Q: The target is an MsgA family virulence protein from Morganellaceae, possibly a single domain of it: MVTIKVRFAGSMKGKLPMGTFDALRNEITKKLSPKYPDLNIDINWGPNADVSISGLGKNEKKTYIEETLEEIWNDGEWMPEMKETEEVEYFDK

The starting binder is a nanobody, numbered sequentially along its chain: DVQLVESGGGVVQPGGSLRLSCVASGYTDDLLLVGWYRQAPGKEREKVAHILGSDSIFYADSAKGRFTISRDESKNTVYLQMNSLRPEDTAAYYCRALSGAFRLSYWGQGTLVTVSS

A: All the structures and binding effects here are computational predictions rather than measurements.

Q: What do D29V in CDR1 and A101I in CDR3 do together?

A: The mutant ranks far worse. In the starting template, the binder's Asp29 hydrogen-bonds to target Ser11, rests against Asn48 and pairs backbones with Ala49, while its Ala101 touches target Met12. Valine cannot make the side-chain hydrogen bond, and isoleucine needs more room than alanine. Either could be responsible, as the mutant has no reliable pose to inspect.

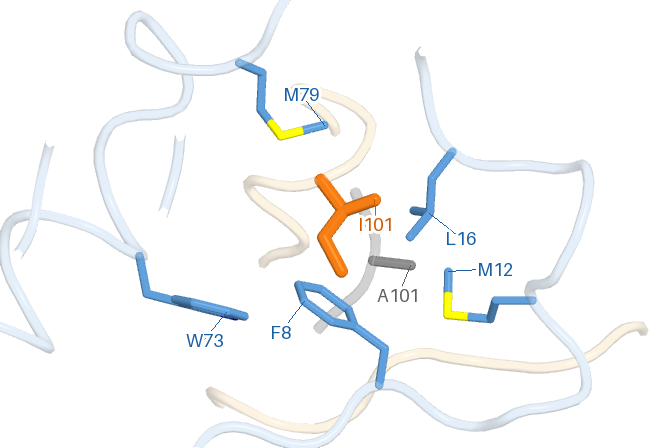
A101I near Phe8, Met12, Leu16 and Trp73, with the old side chain gray, the new one orange and target residues blue. Only one of the repeated predictions is pictured each time, with dashes for its possible hydrogen bonds; the discussion ignores those that don't recur across predictions.

Q: How about D30E in CDR1 with A101Y?

A: Predicted binding is reduced. Both original residues lie against the target's Met12, and both replacements still do. Glu30 adds a hydrogen bond to target Ser11 and a salt bridge to Lys15. Tyr101 reaches Lys15 and Leu16 and hydrogen-bonds to the Lys15 backbone. These added contacts do not account for the decline.

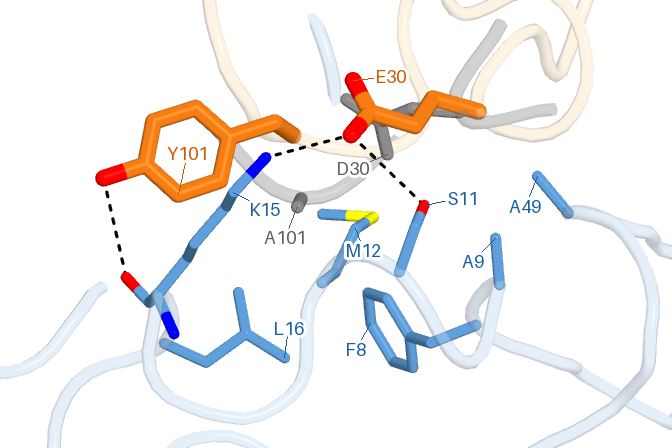
D30E and A101Y with target Ser11, Met12, Lys15 and Leu16.

Q: And L33Y in CDR1 with I57P in CDR2?

A: This pair scores far below the template and yields no trustworthy pose. The binder's Leu33 normally leans on Glu70 in a target helix, while Ile57 has no lasting contact. Tyrosine may crowd the helix, or proline may distort CDR2 by restricting its backbone.

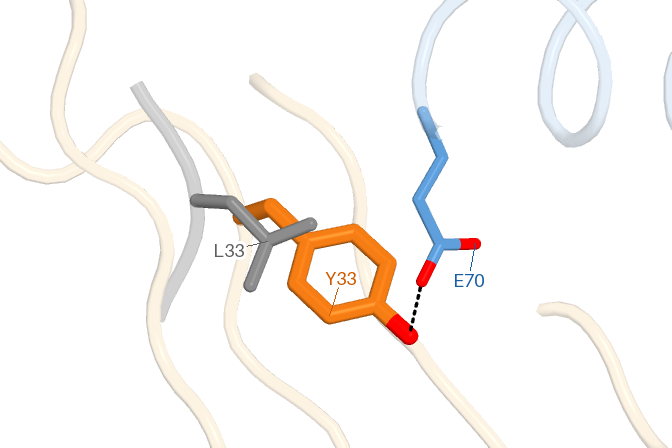
L33Y beside target Glu70.

Q: What happens with G53R, in CDR2?

A: Predicted affinity falls sharply, and the placement of the binder becomes uncertain. Gly53 only grazes Asp50 and Val51 on a target strand. Arginine might seem a natural partner for that aspartate, but there may be no space for it, or the loop may need backbone angles that favor glycine.

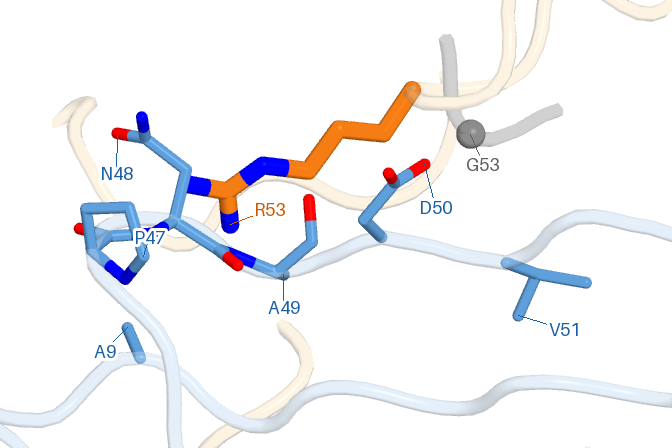
G53R laid onto the template's pose, near target Ala49, Asp50 and Val51.

Q: What about D55K in CDR2 plus A101W?

A: The mutant ranks far worse, with no dependable model of the complex. The binder's Asp55 has no stable target contact, though reversing its charge could matter at a distance. Tryptophan puts a large ring system where a methyl group met target Met12. Crowding is plausible, but the two effects cannot be separated.

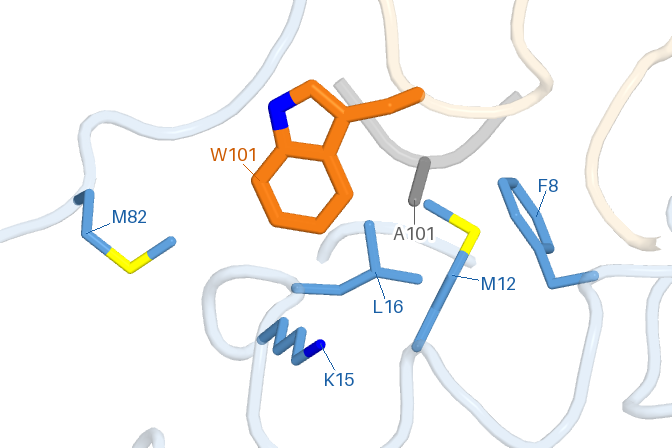
A101W among target Phe8, Met12, Lys15 and Leu16.

Q: How does D29T fare with R96Q in CDR3?

A: It scores below the template. Thr29 retains the contact with target Asn48 and the backbone pairing with Ala49, but loses the hydrogen bond to Ser11. The shorter, neutral Gln96 gives up arginine's hydrogen bond to target Asn74. Either loss, or both, could explain the result.

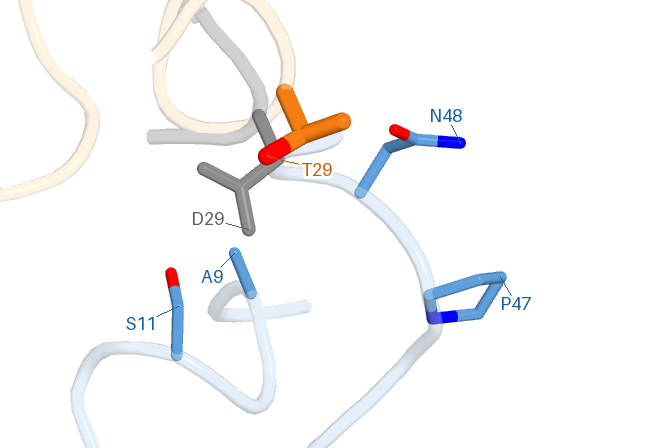
D29T near target Ala9, Ser11 and Asn48.

Q: What does G53Q do?

A: Predicted binding is greatly reduced, and no convincing pose emerges. Glutamine is neutral and smaller than arginine, yet it also does badly in place of the glycine next to target Asp50 and Val51. That points to size or backbone shape more than charge.

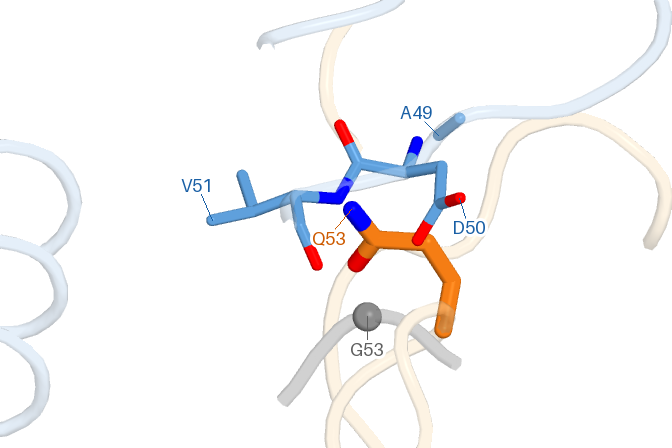
G53Q laid onto the template's pose, beside target Ala49, Asp50 and Val51.

Q: And S54T with D55S, both in CDR2?

A: Predicted binding is essentially unchanged, so the template stays. Ser54 hydrogen-bonds to target Asp50 through both backbone and side chain. Thr54 keeps the backbone bond and replaces the other with packing. Position 55 remains without steady contact, and the binder's Ser56 stops packing against target Glu66. This stretch seems to tolerate small polar substitutions.

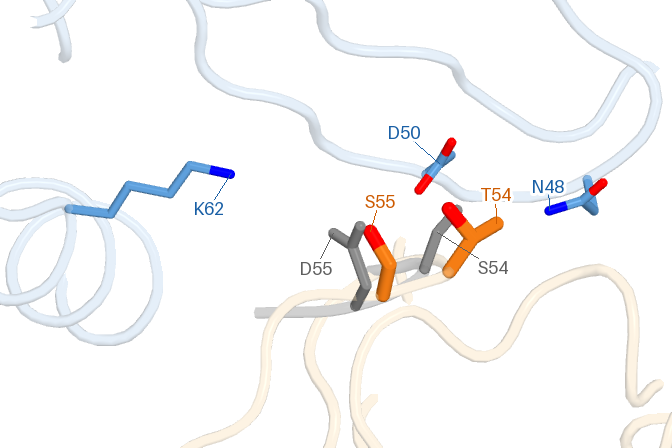
S54T and D55S with target Asn48, Asp50 and Lys62.

Q: What is the effect of L31V, in CDR1?

A: The mutant ranks better and becomes the template. Leucine and valine both merely brush target Ala49, so the contacts offer no explanation. Perhaps the smaller, beta-branched side chain helps shape the loop, where neighboring Leu32 nestles against the target's Ala49, Asp50, Val51 and Trp73.

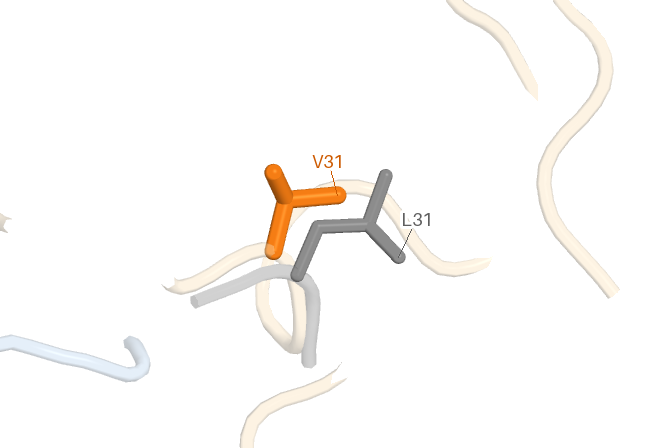
L31V, with no target residue close enough to be drawn.

Q: What about G100A, in CDR3?

A: Predicted affinity rises, and Ala100 joins Val31 in the template. Alanine preserves glycine's backbone hydrogen bond to target Trp73, and its methyl group now meets target Phe8. The binder's Arg103 loses a contact with Trp73. The methyl probably fills a small hydrophobic gap, and it may also steady the loop.

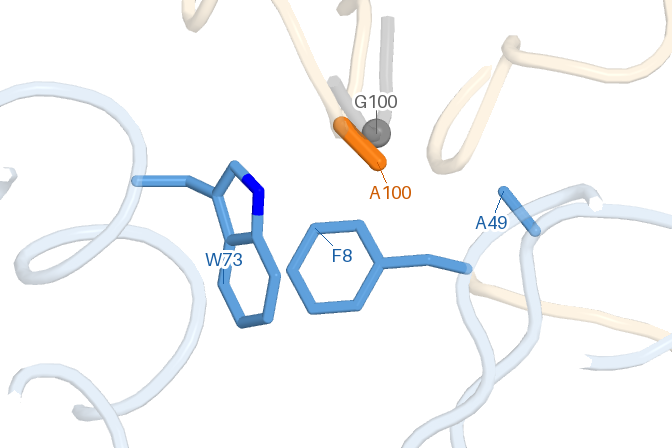
G100A with target Phe8, Ala49 and Trp73.

Q: And A100V at that same position?

A: It scores far below the template. Valine touches both Phe8 and Trp73 on the target, but the backbone hydrogen bond to Trp73 disappears. The gap seems to fit one methyl group, with a branched side chain pushing the backbone away from its partner.

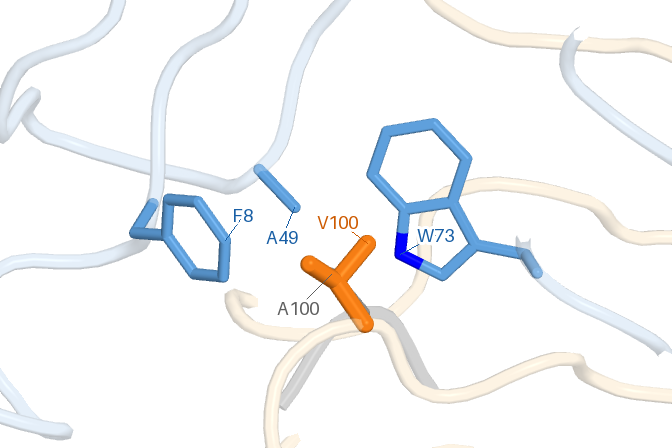
A100V with target Phe8, Ala49 and Trp73.

Q: How does G53Q behave on the current template?

A: Again it ranks far worse. This time there is a pose, in which Gln53 only skims target Asn48, Ala49 and Asp50, while the binder's Leu52 loses contact with target Glu66. The side chain appears to gain little and to disturb CDR2.

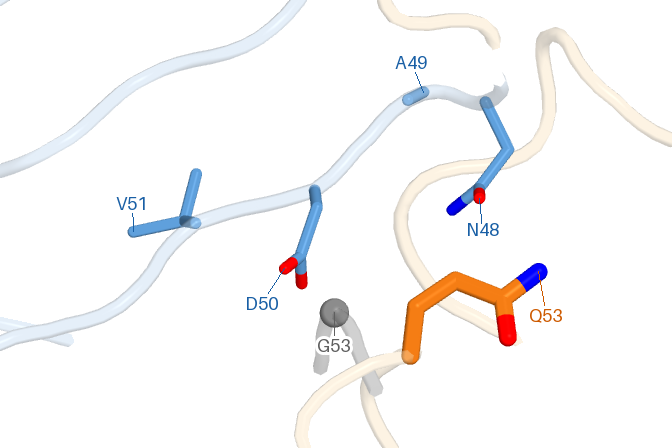
G53Q near target Asn48, Ala49, Asp50 and Val51.

Q: What does A101Y do by itself?

A: Predicted affinity falls steeply. Tyrosine extends beyond target Met12 to Lys15, and the binder shifts. Its Asp29 loses the hydrogen bond to Ser11 and its contacts with Ala9 and Asn48. Asp30 takes over the Ser11 bond, while Ala100 meets Met12 and Phe102 meets Phe8. The ring apparently fits only at the cost of displacing CDR1, which the new contacts do not repay.

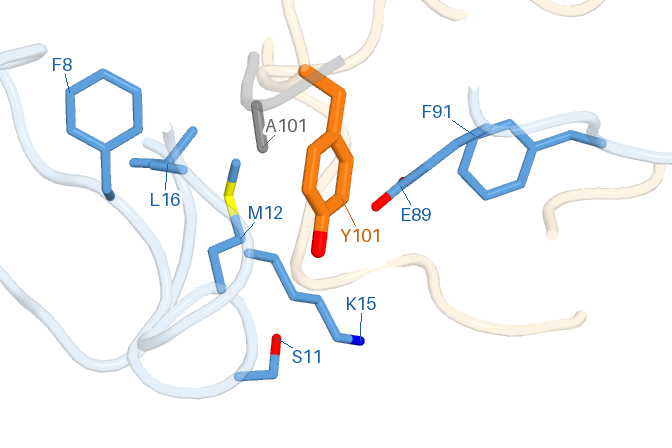
A101Y near target Phe8, Ser11, Met12, Lys15 and Leu16.

Q: What about L98I with L104E, both in CDR3?

A: Predicted binding is improved, and both mutations enter the template. Ile98 keeps leucine's contact with target Trp73 and adds Asn74. Position 104 has no persistent contact before or after. Elsewhere, the binder's Arg103 exchanges packing on Met79 for a salt bridge to Glu77, its Leu52 moves from Glu66 to Val51, and its His50 meets Glu70, while its Arg96 loses a salt bridge to Glu70. The interface seems to settle differently, but neither mutation can be credited alone.

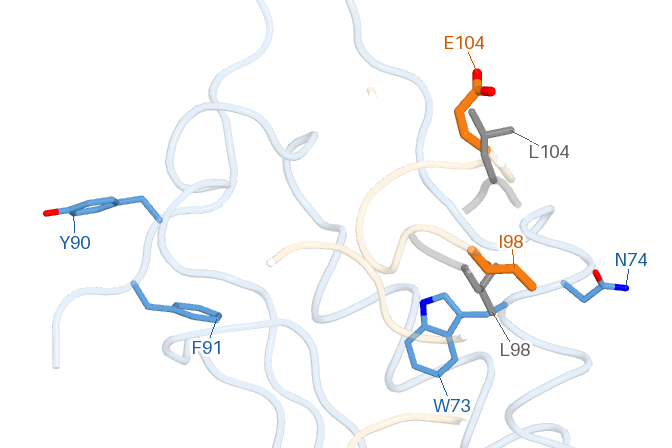
L98I and L104E with target Trp73, Asn74, Tyr90 and Phe91.

Q: How does D30E do alone?

A: The mutant scores below the template. Glu30 still touches target Met12, and now also rests on Ala9 and hydrogen-bonds to its backbone. The contacts do not reveal the cost. Possibly the longer, more flexible side chain is harder to fix in place.

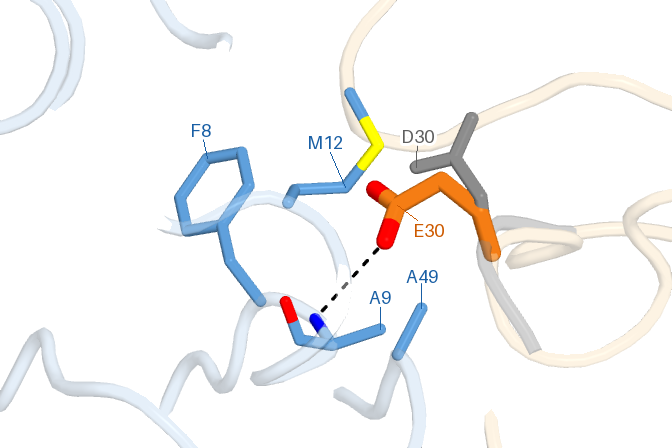
D30E with target Phe8, Ala9, Met12 and Ala49.

Q: And I98L together with A101Y?

A: Predicted binding is strongly reduced. Leu98 keeps target Trp73 but loses Asn74. Tyr101 spreads over Met12, Lys15, Leu16 and Met82 and hydrogen-bonds to the Lys15 backbone. The binder's Arg103 returns from Glu77 to Met79, its Leu52 regains Glu66, and its Arg96 replaces His50 at Glu70. Tyrosine alone was costly on the previous template, so it is a likely cause, though reverting position 98 may contribute.

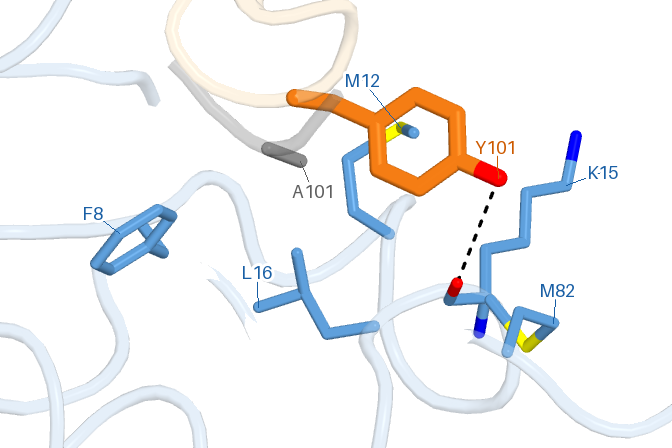
A101Y with target Phe8, Met12, Lys15, Leu16 and Met82.

Q: Which design is best overall?

A: The template carrying L31V, L98I, G100A and L104E ranks far better than the start, and its interface is predicted with confidence: DVQLVESGGGVVQPGGSLRLSCVASGYTDDVLLVGWYRQAPGKEREKVAHILGSDSIFYADSAKGRFTISRDESKNTVYLQMNSLRPEDTAAYYCRAISAAFRESYWGQGTLVTVSS

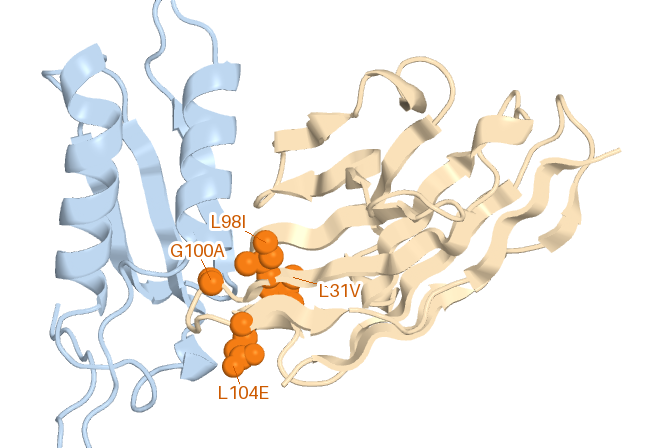
The final complex, with the target pale blue, the binder pale orange and side chains that differ from the start as orange spheres.

Q: What does this target want from a binder?

A: The predictions favor a close fit, with small side chains at the tight spots. In CDR3, alanine at 100 meets target Phe8 while keeping the backbone bond to Trp73, and alanine at 101 suits Met12. Ile98, favored together with Glu104, covers target Trp73 and Asn74. The binder's Arg96 hydrogen-bonds to Asn74, and its Arg103 pairs with Glu77.

In CDR1, the favored design has Asp29 bonding to target Ser11 and the Ala49 backbone, a short Asp30 against Met12, and valine at 31. The nonpolar Leu32 lies on the Ala49 to Val51 strand and Trp73, and Leu33 on Glu70, which also forms a salt bridge with the binder's framework Lys47. CDR2 does best with glycine at 53, and has small hydroxyl residues at 54 and 56 facing target Asp50 and Glu66.

The predictions disfavor long side chains at 53, glutamate at 30, valine at 100 and bulk at 101, where tyrosine did badly by itself and isoleucine and tryptophan did so in pairs. Extra contacts are a poor guide here, especially when they come at the expense of existing hydrogen bonds.